# Shaping a minibinder against YtxJ

Our target is YtxJ, a bacillithiol system protein from Salisediminibacterium halotolerans.

Here is its sequence: MKMYKLIRQDDLDAMINQHSRFLLYKNSTTCPVSTEAFEEVRSYSEEDEALPVAYLHVQEAREASDYAANYFDVRHKSPQILLVENGSCSWNASHWHITADAIRSVAEK

We start from this helical minibinder of 94 residues: SELAKELLEKAKGLDYSPEGAQILFEIAKAYVEKATNEEEYVEVMNVFKDLMEKFVEYAEEIGDPKLSNELALIATPQINELKALWAQKMAAAQ

Predicted complex (target, then binder):
């Protein structure tokens, strides 16, 4: 499964319009936790039944990151992953809570 | 759970430092050993992760990226060791 890189606000709007359920991962390139978290997210995205995964690097997509925090009403953290369902955030995790198992658990309902 | 609440109480007043992280880790080991089922273990582990996240966020708030990186590098192996401790306990119970 491909991961969708987001850079601008319009990229996030497109994801919301195209997918009723997807994951948004906010990566920080300056935090050591982000390397491990990103590997967990990538591992999830390669599973057969994985939801679409959108990701952004906060340092290059600050406007989109801020827009997401405001739109979903979820305090920004990095690294952070959000489950988006019908344009709303129903679950999020940060730092060492970001694991493929945790993501799969909420994705499977 | 009572174990998770007790861990939080024992963690109060710890410095958000590498030394504090080591003390917190020792406390967390004791509570993983006290856990009697998966639910209690998961709650203890989640509290430990939440507390270490607070350590890292504090370092970021005071503008000390060296400390933030150091704490992150400390917490990851601590989490892995707590997981191993629980796994050993569960294997012994079978």
């Amino acid at each position: 499964m491909k991961m969708y890189k987001l850079i601008r606000q319009d990229d996030l709007d497109a994801m919301i319009n195209q997918h009723s359920r997807f994951l948004l991962y906010k990566n920080s390139t300056t935090c050591p936790v982000s390397t491990e978290a990103f590997e967990e997210v990538r591992s999830y995205s390669e599973e057969d039944e994985a939801l679409p995964v959108a990701y952004l690097h906060v340092q290059e997509a600050r406007e989109a990151s801020d827009y997401a925090a405001n739109y979903f009403d979820v305090r920004h953290k990095s690294p952070q992953i959000l489950l988006v369902e019908n344009g709303s955030c129903s679950w999020n995790a940060s730092h060492w809570h970001i694991t493929a198992d945790a993501i799969r658990s909420v994705a499977e309902k | 759970s009572e174990l998770a609440k007790e861990l939080l109480e024992k963690a109060k007043g710890l410095d958000y430092s590498p030394e504090g992280a080591q003390i917190l880790f020792e406390i967390a080991k004791a509570y993983v050993e006290k856990a009697t089922n998966e639910e209690e273990y998961v709650e203890v582990m989640n509290v430990f992760k939440d507390l270490m996240e607070k350590f890292v966020e504090y370092a970021e708030e005071i503008g000390d990226p060296k400390l933030s990186n150091e704490l992150a590098l400390i917490a990851t192996p601590q989490i892995n060791e707590l997981k191993a401790l629980w796994a050993q306990k569960m294997a012994a119970a079978q």

The site has two neighboring parts: a target loop carrying H95, W96 and H97, with K77 nearby, and a helical stretch around P32. The binder meets them with its third and fourth helices. All the structures and outcomes here are computed, and none is measured.

Each mutant is made from the best design so far and compared with it. Mutations are always in the binder.

## Around the histidine and tryptophan loop

We begin with E53F and I79Y. Binder E53, on helix 3, forms a salt bridge with target K77, hydrogen bonds to S94 and H95, and rests against H95. Binder I79, on helix 4, leans on target W96.

The mutant ranks far lower, and we drop it. It has no reliable predicted placement on the target, perhaps because the aromatic rings need more room than the loop allows.

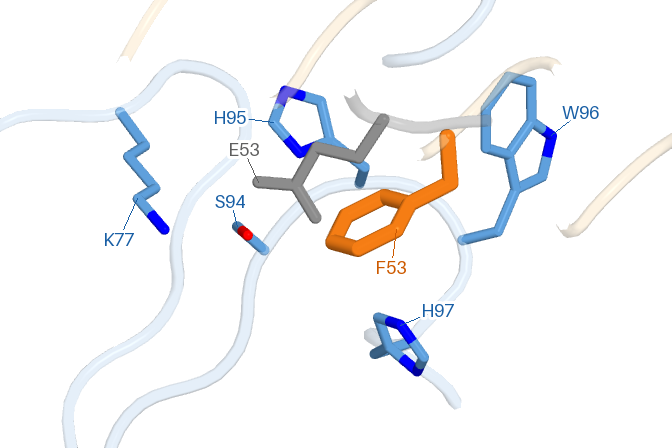
E53F is shown with the old side chain in gray, the new one in orange, and target K77 and S94 through H97 in blue. Here and below, any dashes link polar atoms that lie close in one sampled model; the text follows the consensus of the predictions, so the two can differ.

E53W and I79Q replace the same two residues, with the same contacts at stake. The predicted loss is again large, and no convincing complex emerges. Bulk at 53 could be responsible, as could a polar amide beside target W96.

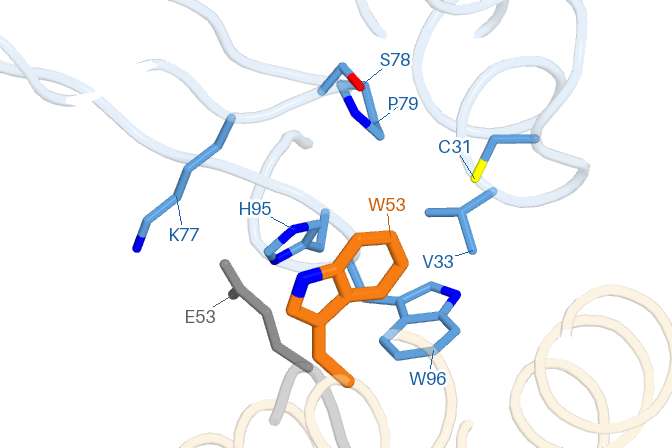
Here is E53W, with target residues including K77, H95 and W96.

Now take E33R and E53A. Binder E33, on helix 2, has no lasting target contact, while E53 holds that polar network. This mutant ranks higher and becomes the best design so far.

R33 makes no steady contact either. A53 gives up the salt bridge and hydrogen bonds but still touches target H95, and binder E57 now joins it there. A small side chain may let the helix settle against the histidine, though we cannot separate the two mutations.

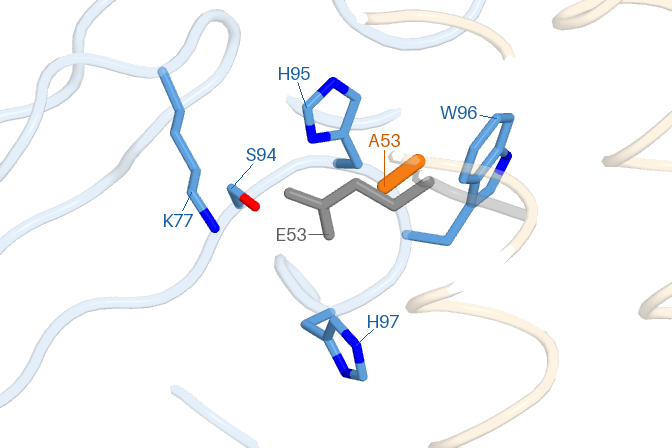
E53A appears beside target K77, S94 and H95.

## Between the target's P32 and W96

On helix 4 we try A72S and A75G. Binder A72 sits against target P32 and W96, and A75 against W96. The result is a predicted gain, and both mutations carry forward.

S72 contacts target P32 and V33, while G75 only grazes W96. Elsewhere, binder V56 reaches target H95, and binder T76 packs against target E36. Removing a methyl group beside the tryptophan plausibly lets both helices sit more snugly.

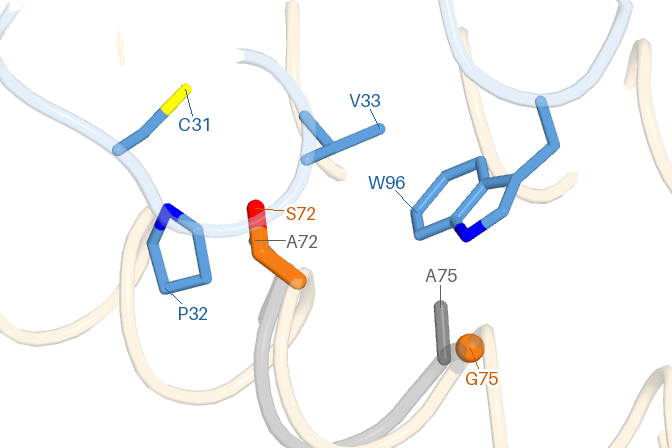
A72S and A75G are drawn with target C31, P32, V33 and W96.

What about A53L with E60T? Binder A53 rests on target H95, and E60 brushes target C31 and S78. This pair ranks far lower.

L53 still meets H95, but T60 has no steady partner. Binder V56 and E57 lose H95, and S72 loses its packing against target V33. That pattern suggests the longer leucine props the surfaces apart.

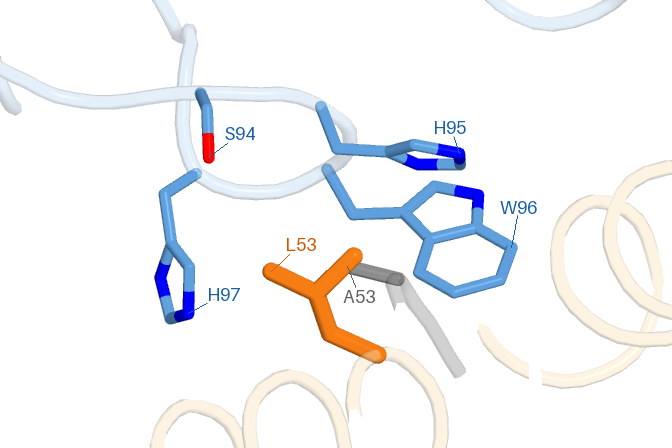
A53L is shown by the target loop from S94 to H97.

Next come V56Q and T76V. Binder V56 lies against target H95 and W96, while T76 hydrogen bonds to target E36 and W96 and also packs against E36. We get a large predicted loss, without a dependable bound arrangement. Valine resembles threonine in shape but lacks its hydroxyl, and glutamine brings a long polar group to a compact nonpolar contact. Either could be costly.

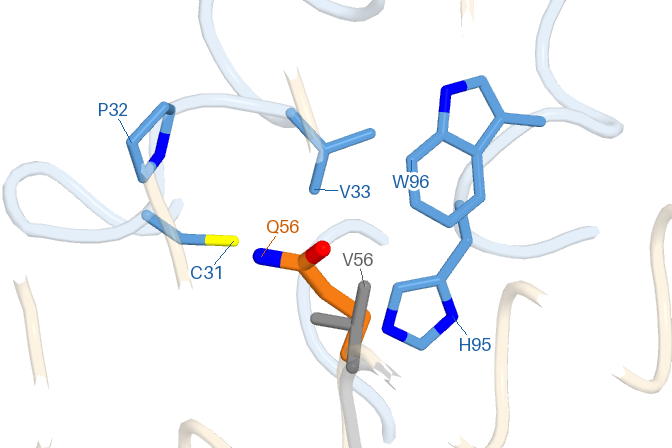
V56Q appears among target P32, V33, H95 and W96.

Consider N69Y with G75W. Binder N69 touches target P32, and G75 hardly reaches target W96. The mutant ranks much lower.

Y69 keeps the proline contact and W75 presses against W96, but binder T76 loses its hydrogen bond to target E36. The added bulk may shift helix 4, gaining one contact at the expense of another.

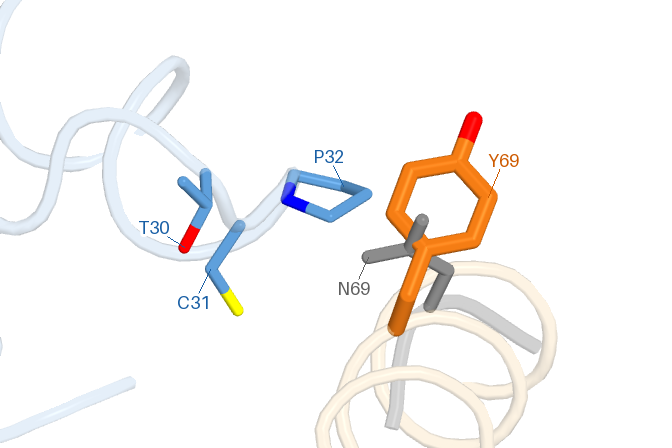
N69Y is drawn beside target T30, C31 and P32.

Y31K and S72A change a helix 2 residue with no steady target contact and the serine lying against target P32 and V33. The ranking is essentially unchanged, so we keep Y31 and S72.

Binder K31 finds no partner, and A72 retains only P32. Serine therefore seems dispensable, which points indirectly to A75G as the source of the earlier gain.

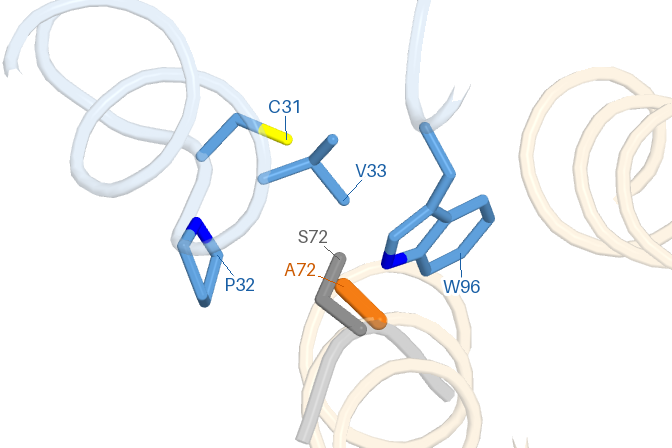
S72A is shown with target C31, P32, V33 and W96.

Now we pair K34L with N69Y. Binder K34, on helix 2, has no persistent target contact, and N69 sits on target P32. This ranks higher, giving us a new best design so far.

L34 stays out of steady contact, and Y69 rests on P32. Aromatic faces often pack well against proline rings, although L34 might contribute by stabilizing the binder itself. Since tyrosine is acceptable here, G75W looks like the cause of the earlier loss.

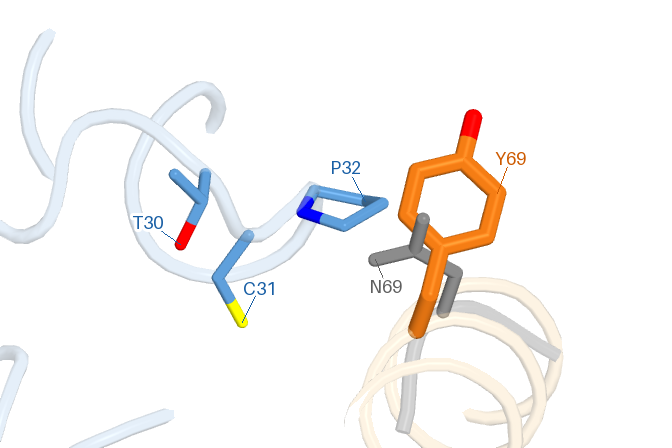
This view shows N69Y with target T30 through P32.

With V42K and L73K, we alter a helix 3 valine that has no regular target partner and a leucine that contacts target P32. There is no clear predicted gain or loss, and neither mutation is kept. K42 makes no steady contact and K73 just skims the proline, so close packing at 73 appears optional.

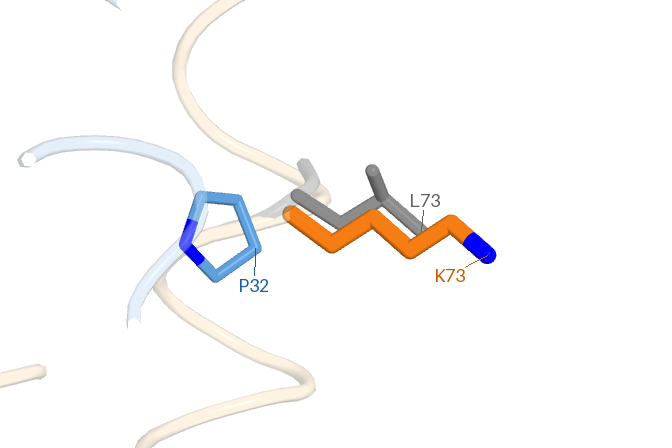
L73K is pictured next to target P32.

## Along binder helices 3 and 4

Our next mutations are A53G and Y69L, at residues resting on target H95 and P32 respectively. A large predicted loss follows.

G53 only brushes target H95 and W96, while L69 still contacts P32. Glycine may remove useful packing and loosen helix 3, and leucine may cover the proline less well than a flat ring does.

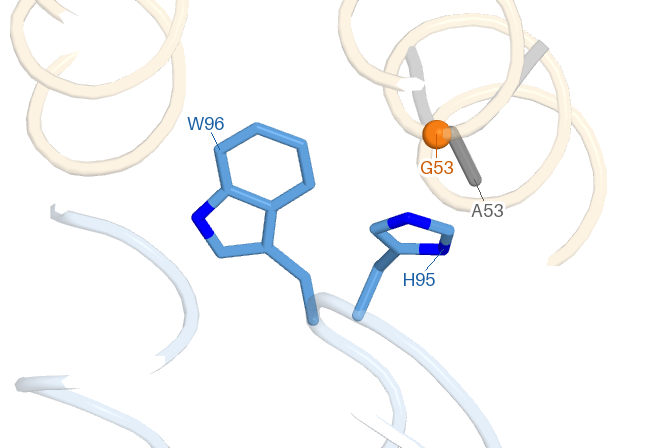
A53G is drawn with target H95 and W96.

Then we have E60D and P77K. Binder E60 lightly touches target S78, and P77 has no steady target contact. The mutant ranks about level, so the best design so far stands.

D60 still grazes S78, and the new lysine finds no partner. Binder E57 gains a salt bridge to target R75, while T76 loses its packing against target E36. These changes may offset each other.

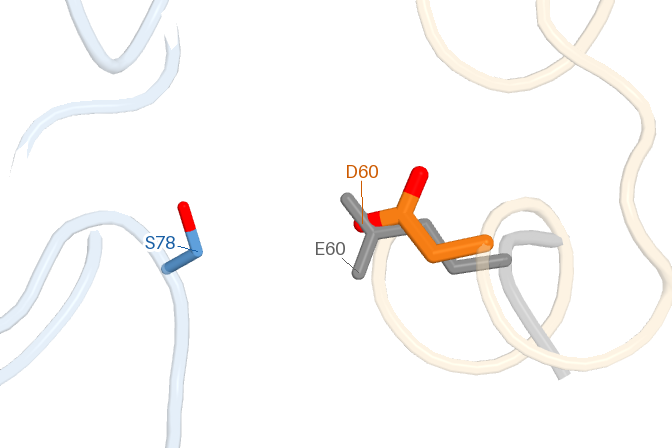
E60D appears alongside target S78.

G75Q and I79A both border target W96, which binder G75 scarcely touches and I79 leans against. The pair ranks far lower, and the binder cannot be placed with confidence. Glutamine may crowd the tryptophan at one point while alanine withdraws support at another.

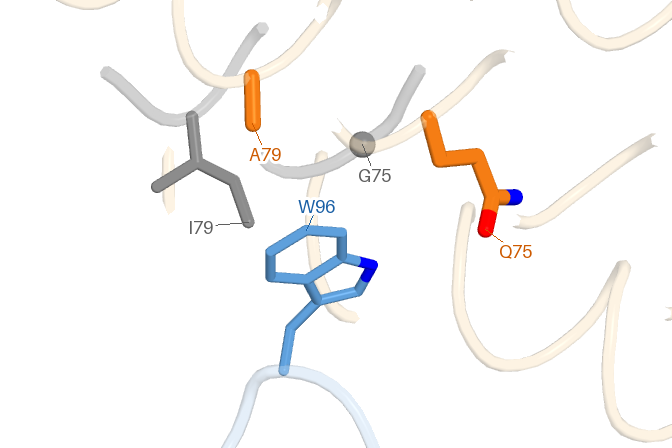
G75Q and I79A are shown around target W96.

Take A53Y with T76Y. Binder A53 contacts target H95, and T76 hydrogen bonds to target E36 and W96. Here the predicted loss is large, leaving no trustworthy complex to inspect. Tyrosine is probably too big at 53, and at 76 its hydroxyl would lie much farther from the backbone than threonine's.

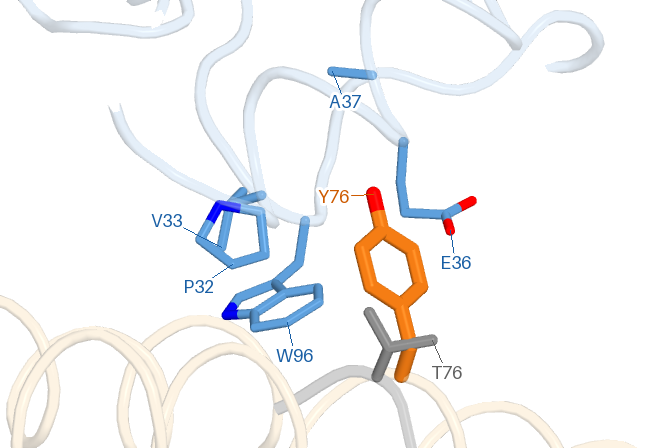
T76Y is drawn among target P32, V33, E36, A37 and W96.

A53S and L73E put polar groups where the binder touches target H95 and P32, respectively. This mutant ranks lower and is set aside.

S53 keeps its contact with H95 and adds a hydrogen bond, and binder E57 gains packing and a salt bridge with target K77. E73, however, hardly reaches P32. The new bonds may not repay the cost of taking polar groups out of water, or glutamate may simply suit the proline poorly.

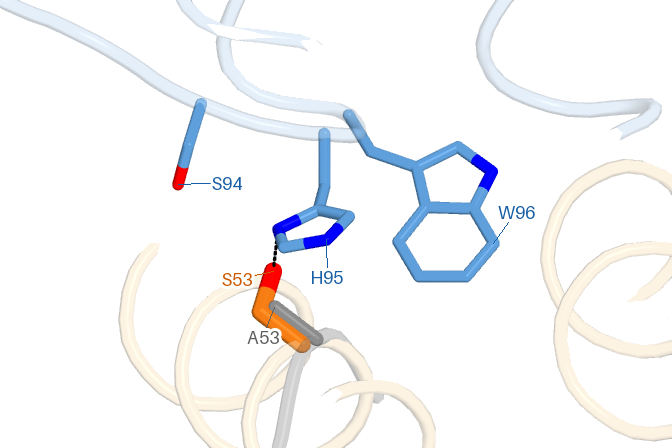
A53S appears with target S94, H95 and W96.

In L71V with L73I, we replace binder leucines that graze target W96 and rest on target P32, respectively. The ranking holds about steady, and we keep the leucines. V71 and I73 preserve those contacts, as similar nonpolar side chains might. Binder S72 loses a hydrogen bond to the backbone of target V33, apparently at little cost.

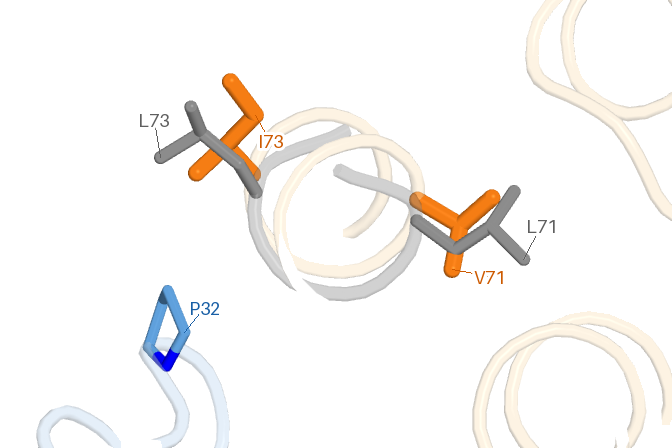
L73I and L71V are shown with target P32.

## The interface as a whole

The best design overall carries E33R, K34L, E53A, N69Y, A72S and A75G, and it ranks far higher than the start.

Here is its sequence: SELAKELLEKAKGLDYSPEGAQILFEIAKAYVRLATNEEEYVEVMNVFKDLMAKFVEYAEEIGDPKLSYELSLIGTPQINELKALWAQKMAAAQ

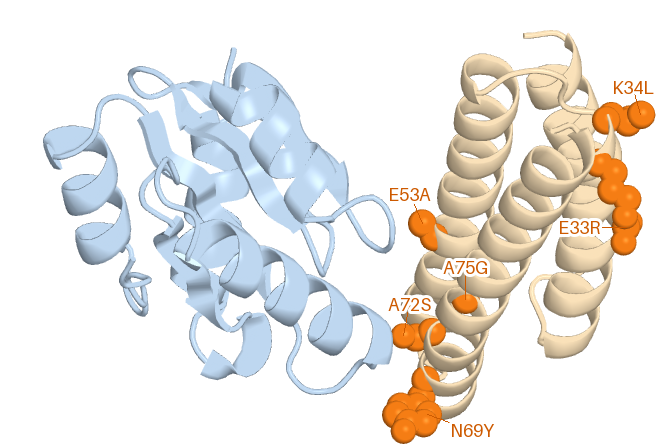
The final complex has the target in pale blue and the binder in pale orange, with side chains that differ from the start as orange spheres.

So what does this target want? Because the mutations come in pairs, our reading of each position is an inference.

The predictions favor nonpolar support for target W96 from binder M52, V56 and I79, with glycine leaving room at 75. They favor threonine at 76, whose short side chain hydrogen bonds to target E36 and W96. Binder N46, K49 and D50, never varied here, engage target H97, and K49 also bonds to the backbone of W96.

Against target H95, the preference is for alanine at 53, with binder V56 and E57 packing alongside. Over target P32, it is for tyrosine at 69 and a small residue at 72, while 73 tolerates leucine, isoleucine or lysine.

The predictions argue against bulk at binder positions 53 and 75, and against combinations that cut 53 down to glycine, put glutamate at 73, or replace V56, T76 or I79. At this site, they seem to reward a close fit more than extra polar bonds.